# A nanobody against Raineyella thioredoxin

## The starting design

The target was thioredoxin from Raineyella, possibly one domain of the full protein. Every structure and binding outcome here was computed, not measured.

Target sequence: MENPTLDAVTDTTFAERVLAAEVPVLVDYWATWCSPCRQLDPILEELAVRYRDRVRFLRLDTDANAVTPDAQRVRGVPTVQIFVAGQEVRRFQGAKTKRELQDAVESVLA

Starting nanobody (VHH, 114 residues): DVQLQESGGGLVQAGGSLRLSCAASGSLLSIQVLGWWRQAPGKEREFVARILDGVGIKLADSVKGRFTISIDSAENTLALQMNRLKPEDTAVYYCFAANILAYWGQGTQVTVSS

Co-folded model of the target and the binder:
């Protein structure tokens, strides 16, 4: 109960919260029917706490927001993107381990 | 697809001013986020200023009180007025536009000599 849910981003907030962000942003594309997305949830929630104020962690519901996934060529869920200065620098499809995700986050902070 | 072209860069002495402009191939008023980023040699690209929905202005702390961002709707240009320039402001300045995708200009060099 104490792990926060990642903040949401939508088609209308993506430009401001992701593309124009002053810090690196990790975007988790998910859907309620996506069982593998549940493997990622606790990992991303832990990392969001660890990197608070240094990396913004957001999630996008692909059933509720169709424009961004299409324009970003997100072909399935789960998908994770990491943006730095409005540019995608990392992309992962499918469930990943905590180590893989943390290494990716550390690589954009170096 | 939005094409962006910066102009107005150059060499200026510390304490001086420059005005950067960014022309766009489409209406700037239709773009949700417009802004400026800069990159000094050997450093990461950093945020300078942006306008959200034509009215929501945010400036980096390092430039507050010295820089002003604005849209000239008649000329369809985004402007950055830079006053009281410091050597630390030396960088390539990039115009930035975003709706669902981000678009960048080629950059314009600003060099501030002491």
């Amino acid at each position: 109960m104490e792990n926060p849910t990642l903040d949401a981003v939508t088609d209308t907030t993506f430009a401001e919260r992701v593309l124009a962000a002053e810090v690196p942003v990790l975007v988790d594309y998910w859907a309620t029917w996506c069982s593998p997305c549940r493997q990622l949830d606790p990992i991303l929630e832990e990392l969001a706490v660890r990197y608070r104020d240094r990396v913004r962690f957001l999630r996008l519901d692909t059933d509720a927001n169709a424009v961004t996934p299409d324009a970003q060529r997100v072909r399935g869920v789960p998908t994770v993107q990491i943006f730095v200065a409005g540019q995608e620098v990392r992309r992962f499809q499918g469930a990943k381990t905590k180590r893989e995700l943390q290494d990716a986050v550390e690589s954009v902070l170096a | 697809d939005v094409q962006l072209q910066e102009s107005g860069g150059g060499l200026v002495q510390a304490g001086g001013s420059l005005r950067l402009s960014c022309a766009a191939s489409g209406s700037l008023l239709s773009i949700q986020v417009l802004g400026w980023w800069r990159q000094a040699p050997g450093k990461e690209r950093e945020f300078v200023a942006r306008i959200l929905d034509g009215v929501g202005i945010k400036l980096a702390d390092s430039v507050k009180g010295r820089f002003t961002i604005s849209i000239d709707s008649a000329e369809n240009t985004l402007a950055l007025q830079m006053n009281r320039l410091k050597p630390e402001d030396t960088a390539v300045y990039y115009c930035f536009a975003a709706n669902i995708l981000a678009y960048w200009g080629q950059g314009t060099q600003v060099t501030v000599s002491s």

Numbering runs sequentially along each chain, not by an antibody scheme. All mutations were in the binder, and target residues are always identified as such.

The nanobody sat across a short target helix. In CDR1, Q32 hydrogen-bonded to the backbone of target T12, and V33 lay against target A15, E16 and A20. In CDR2, R50 and K58 formed salt bridges with target E16 and E22, respectively. CDR3 gathered F96, A98 and A102 around target L19, while I100 and L101 reached a second helix at target A71. Framework residues W37, F47 and W104 covered the target loops bearing A21, E22 and A85.

Each mutant was made from the best design so far, called the parent, and compared with it.

## CDR2 and CDR3 along the target's A15–E22 stretch

In L52I+N99M, the original L52 had rested against target E16, and N99 had only grazed target A15 and L19. As a result of the pair, predicted affinity fell sharply. The mutant could not be placed reliably on the target, leaving no contacts to explain the loss.

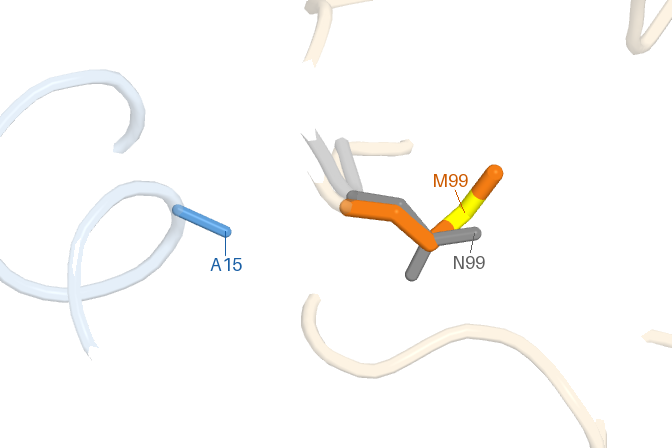
N99M beside target A15, with the old side chain in gray, the new one in orange and target residues in blue. Here and below, any dashes link polar atoms that lie close in one sampled model; the text goes by what most predictions agree on, which may be fewer bonds.

G56T+N99M combined the same methionine with a change at G56, which had no lasting target contact. With these swapped in, the binder was predicted to be much weaker, again without a dependable binding mode. The shared N99M was the natural suspect, but it was never tested alone.

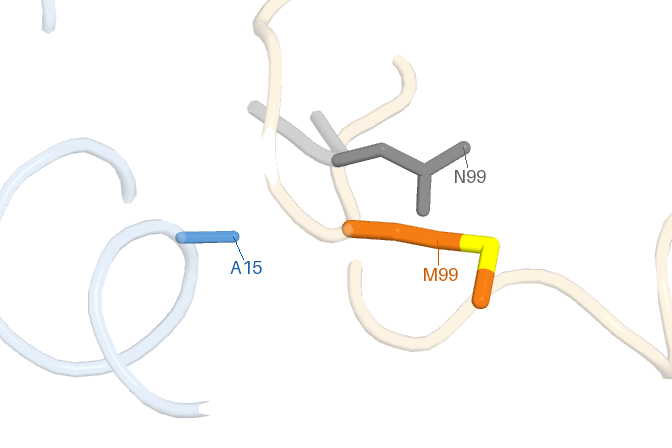
N99M from G56T+N99M, shown near target A15.

K58R+F96L altered the lysine paired with target E22 and the ring lying across target L19 and A20. Predicted binding went down. R58 kept the salt bridge, whereas L96 touched target A20 but no longer L19. That lost nonpolar contact was a plausible cause, although the arginine could have contributed.

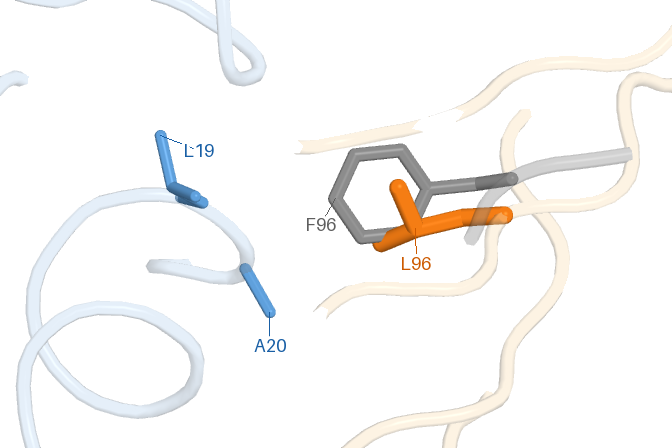
F96L with target L19 and A20.

L52R+A102L replaced the leucine against target E16 and a small alanine against target L19. The pair cost a great deal of computed affinity, and no trustworthy complex emerged. Any attraction between the arginine and target E16 was apparently too little to rescue it.

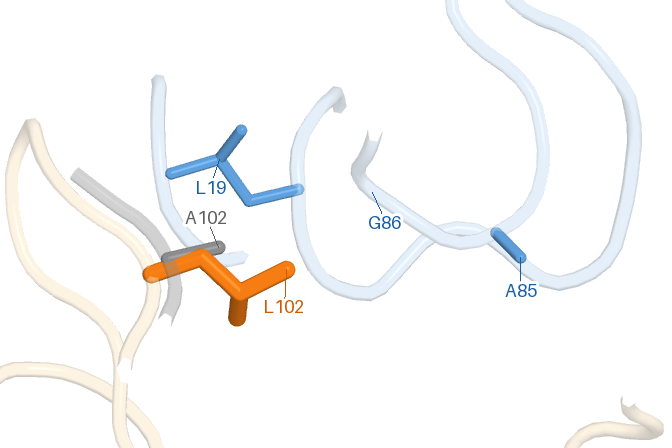
A102L among target L19, A85 and G86.

## CDR3 around target L19 and A71

F96L+L101F removed the ring over target L19 and A20 and introduced one where L101 had touched target A71. The binder ended up far weaker in the prediction, with its placement uncertain. F96L had done less badly alongside K58R, which suggested that the bulkier F101 added to the damage.

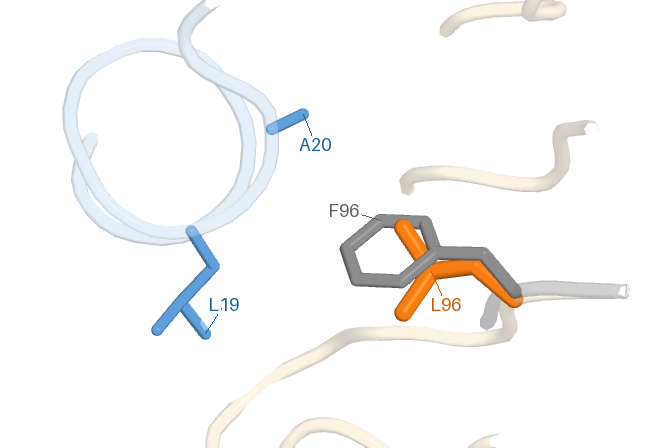
F96L near target L19 and A20, with the mutant overlaid on the parent's pose.

A98W+A102F put aromatic rings in place of two alanines that both contacted target L19. Modelled binding dropped steeply, and the mutant found no convincing fit. Spaces suited to methyl groups probably could not hold these rings, though their separate effects were unknown.

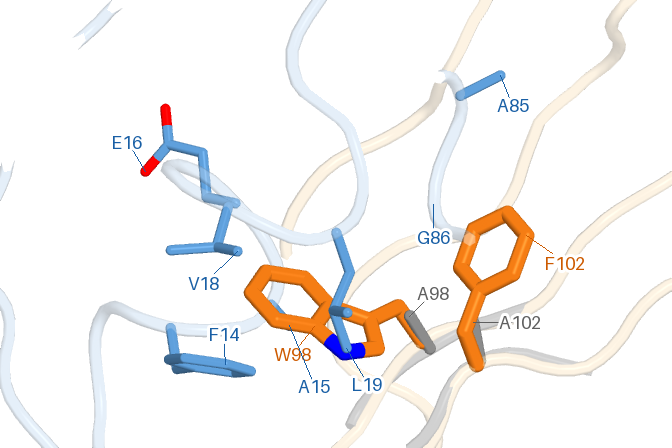
A98W+A102F overlaid on the parent's pose, with target residues including A15, L19, A85 and G86.

F96W+A98S enlarged the ring on target L19 and A20 and added a hydroxyl to the alanine beside target L19. Much of the predicted affinity was lost, along with any well-defined pose. Either an oversized ring or a polar group in a nonpolar patch could have been responsible.

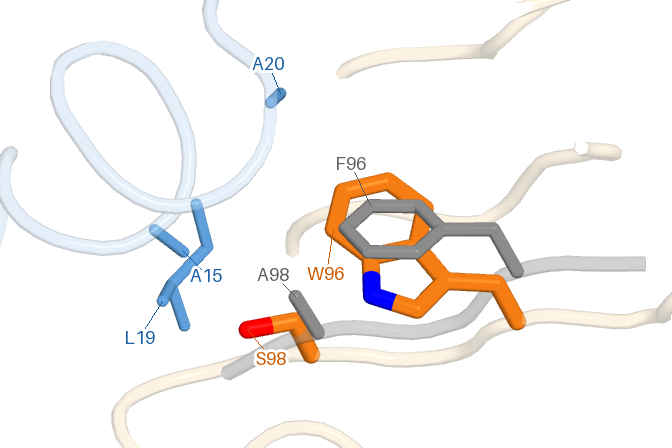
F96W+A98S beside target A15, L19 and A20.

A102L alone tested the methyl group against target L19. This single swap gave a much weaker predicted binder that could not be docked reliably. Leucine is also nonpolar, so size was the likely problem. The mutation was enough to account for the L52R+A102L result.

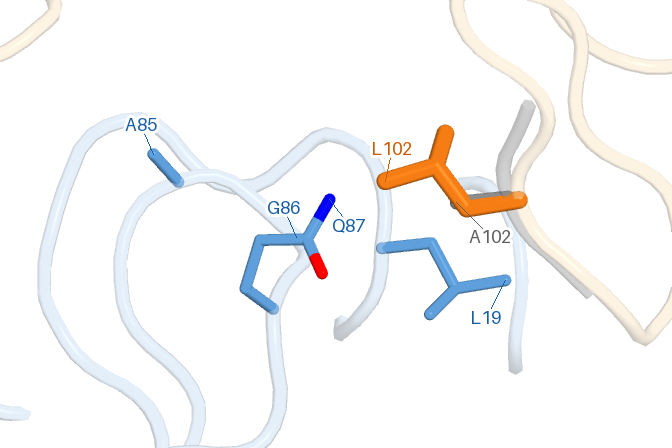
The single mutation A102L with target L19, A85, G86 and Q87.

## CDR1 and the CDR3 tip

L29S+I100H changed L29, which made no persistent target contact, and I100, which lay against target V67 and A71 and hydrogen-bonded through its backbone to target Q72. Predicted binding rose greatly, and this mutant became the parent.

S29 also stayed clear of the target. H100 kept the contacts with target V67 and Q72, gave up A71, reached D11 and T68, and hydrogen-bonded to the D11 backbone. A ring that can both pack and form hydrogen bonds seemed suited to this partly polar site, though a contribution from L29S could not be excluded.

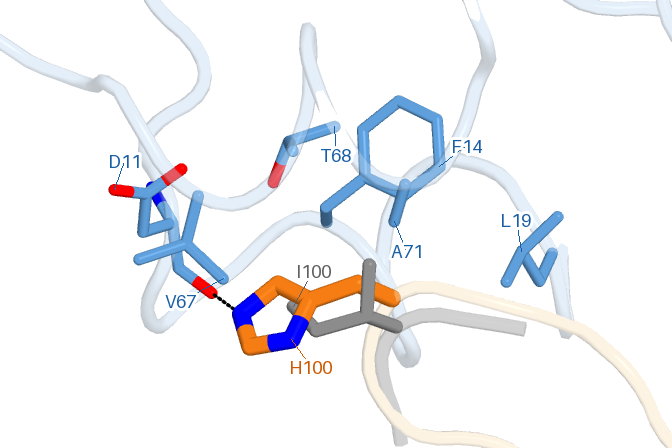
I100H surrounded by target D11, F14, L19, V67, T68 and A71.

## The acidic edge and the CDR3 flank

R50V+N99V removed the arginine paired with target E16 and the asparagine skimming target F14, A15 and L19. As a result, computed affinity fell heavily. The nanobody adopted a different pose, with V50 against target V67 and V99 only brushing target A15 and L19. Losing the salt bridge may have freed it to shift, but the two mutations were not separated.

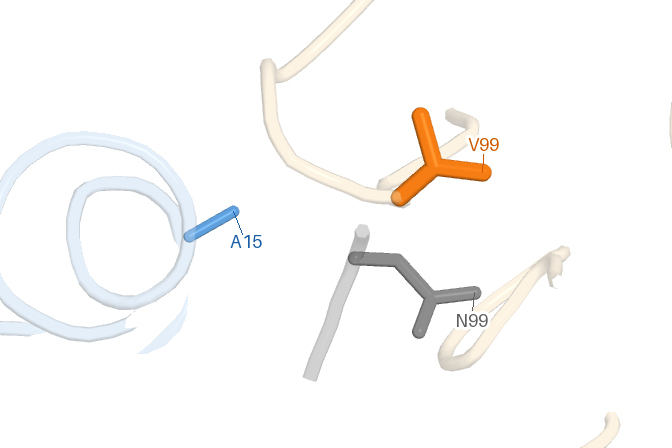
N99V near target A15.

K58D+L101V reversed the charge facing target E22 and shortened the leucine on target A71. The mutant was predicted to bind about as well as the parent, and was not kept. D58 had no lasting target contact, while V101 still reached target A71. V33 lost target A20, and H100 traded packing for a hydrogen bond at target T68. The K58 salt bridge therefore looked dispensable.

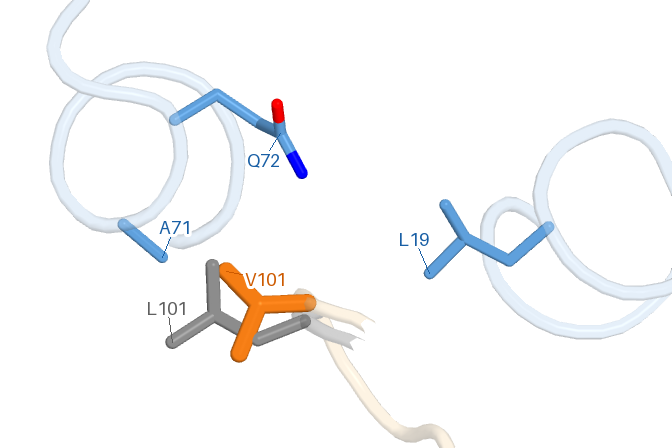
L101V with target L19, A71 and Q72.

V33A+L101I trimmed the valine spanning target A15, E16 and A20 and reshaped the leucine on target A71. Predicted binding went far down. I101 kept its contact, but A33 made only glancing contact with target A15 and A20. Q32 lost its hydrogen bond to target T12, and R50 switched from target E16 to E22. Because another β-branched residue, valine, had been tolerated at 101, V33A was the likelier cause.

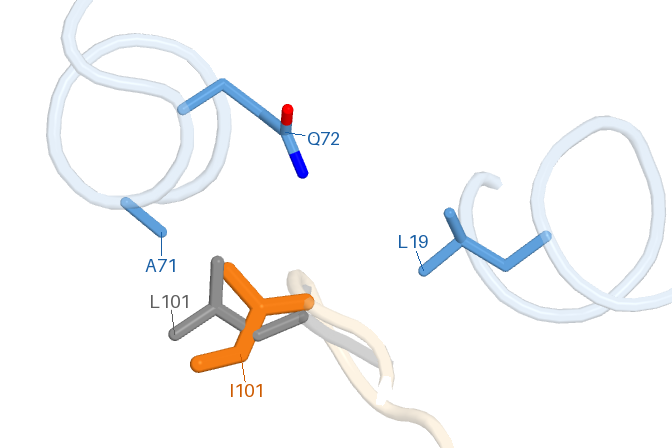
L101I with target L19, A71 and Q72.

K58H+A102H replaced the lysine paired with target E22 and the alanine against target L19. The predicted loss of affinity was large, and no reliable complex remained. The earlier results at these positions pointed toward crowding at 102.

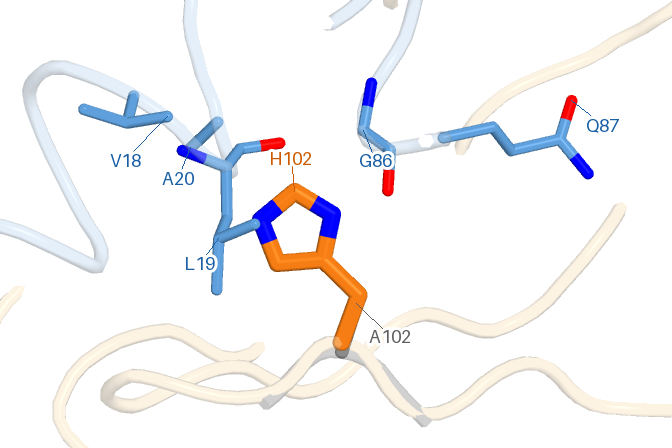
A102H overlaid on the parent's pose, near target V18, L19, A20, G86 and Q87.

## Contacts with the two target helices

F96V shrank the side chain covering target L19 and A20. It left a far weaker predicted binder whose position was unresolved. Valine was probably too short to cover this patch. Since leucine and tryptophan had also appeared only in poorer mutants, phenylalanine seemed the best fit.

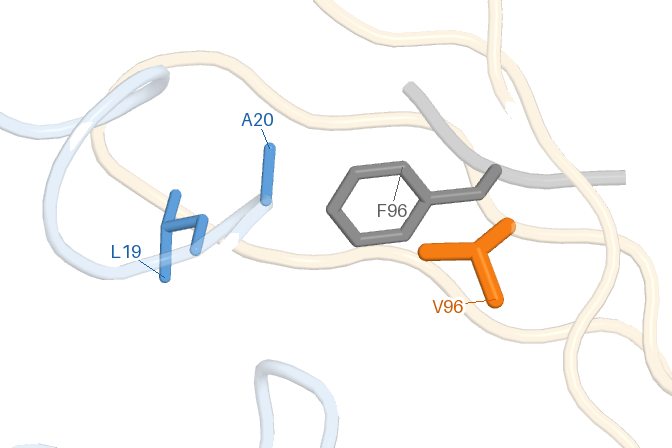
F96V beside target L19 and A20.

G56D+H100L put an acid at the noncontacting G56 and replaced the histidine that engaged target D11, V67, T68 and Q72. Modelled binding fell drastically, and the pose became uncertain. Both the loss of histidine's polar ring and the aspartate in a glycine's place were possible causes.

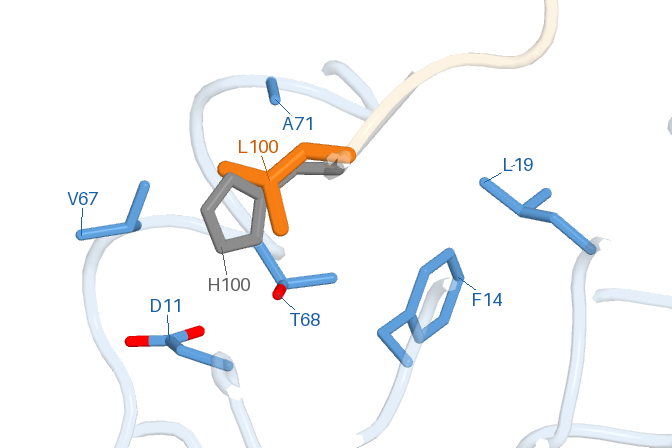
H100L from G56D+H100L, among target D11, F14, L19, V67, T68 and A71.

Q32K+G56T changed the same glycine together with Q32, which hydrogen-bonded to the backbone of target T12 and touched target A15. The pair gained predicted affinity and became the parent.

K32 kept target A15 but not the hydrogen bond, T56 made no lasting target contact, and the H100 side chain moved its hydrogen bond from target D11 to T68. A positive charge near this acidic surface may have helped, but the contacts did not clearly explain the gain. Threonine's tolerance here also strengthened the earlier suspicion of N99M.

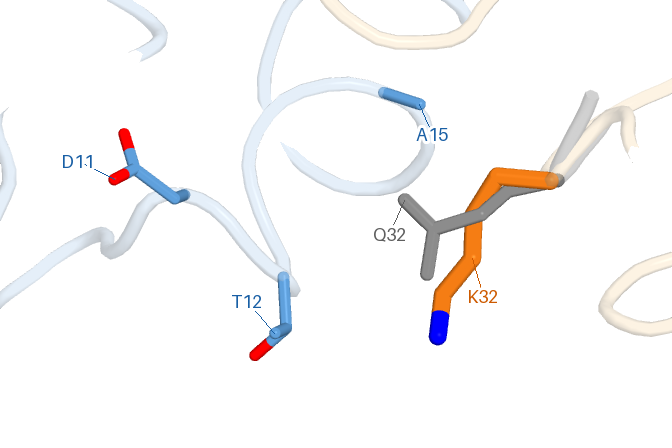
Q32K near target D11, T12 and A15.

L52E placed an acid where leucine had rested against target E16. With it swapped in, the binder was predicted to be stronger, and it became the parent.

E52 still lay against target E16, but the surrounding charges changed partners. K32 now paired with target E16. R50 left that residue for a salt bridge with target E22 and a hydrogen bond to the target A20 backbone, while K58 lost its bridge. The glutamate may have organized the binder's basic residues, offsetting the expected repulsion. R50's switch was unlikely to be the whole explanation, since it had also occurred in V33A+L101I.

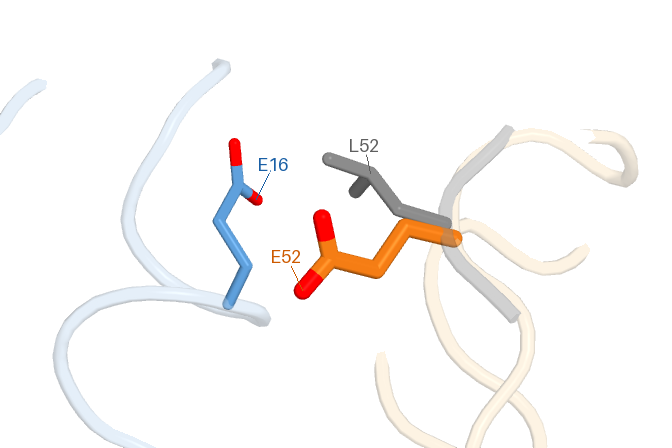
L52E beside target E16.

H100L alone replaced the histidine that touched target D11, V67 and T68 and hydrogen-bonded to T68. Predicted binding went down. L100 touched target V67, T68 and A71 and kept the backbone bond to target Q72, but lost both D11 and the side-chain hydrogen bond. W37 also lost target A20, and L101 lost target A71. This supported a real role for histidine's polar ring.

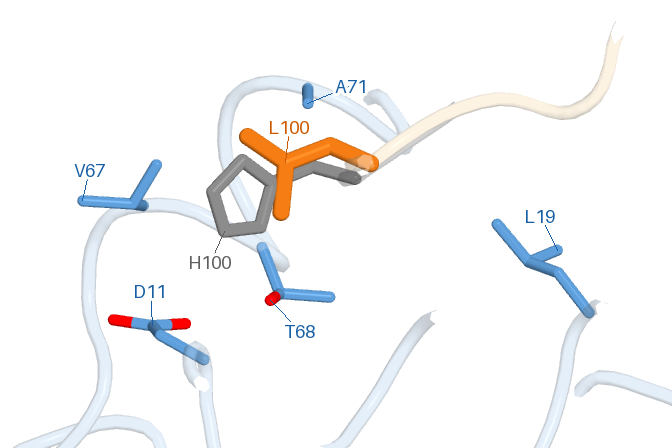
The single mutation H100L with target D11, L19, V67, T68 and A71.

R50N+A102V removed the arginine holding target A20 and E22 and enlarged the alanine against target L19. Computed affinity fell sharply, with no dependable binding mode. Asparagine could not supply the salt bridge and valine may have crowded position 102, so either could have been responsible.

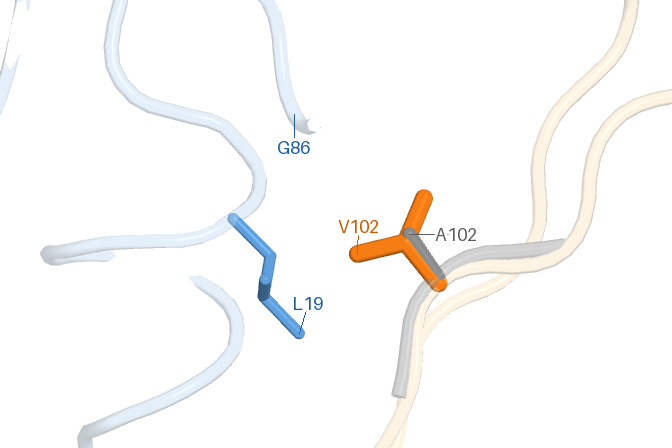
A102V overlaid on the parent's pose, near target L19 and G86.

## The final complex

The best design carried L29S+Q32K+L52E+G56T+I100H. It was predicted to bind far better than the starting nanobody, through a confidently modelled interface in which K32 also hydrogen-bonded to the backbone of target T12.

Final sequence: DVQLQESGGGLVQAGGSLRLSCAASGSLSSIKVLGWWRQAPGKEREFVARIEDGVTIKLADSVKGRFTISIDSAENTLALQMNRLKPEDTAVYYCFAANHLAYWGQGTQVTVSS

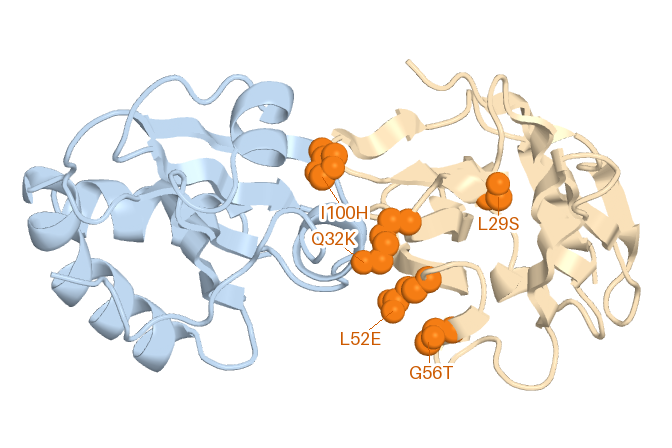
The whole final complex, with the target in pale blue, the binder in pale orange and side chains that differ from the start as orange spheres.

## What the target wants from a binder

The predictions favored a closely fitted nonpolar center around target A15, L19 and A20, formed by binder V33, F96, A98 and A102. Shrinking 96 or enlarging 102 was each sufficient to disrupt the predicted complex. Changes at 33, 98 and 99 were also associated with large losses, although only in pairs.

At the CDR3 tip, they favored histidine at 100, able to pack against target D11 and V67 and hydrogen-bond to target T68, with its backbone bonded to target Q72. Leucine or valine served at 101.

Along the acidic edge, they favored K32 paired with target E16 and R50 paired with target E22, with E52 alongside. K58 appeared expendable, while S29 and T56 had no demonstrated role of their own. The changes to avoid were added bulk around target L19, reduced coverage of that helix, a purely nonpolar residue at 100 and, more tentatively, removal of R50.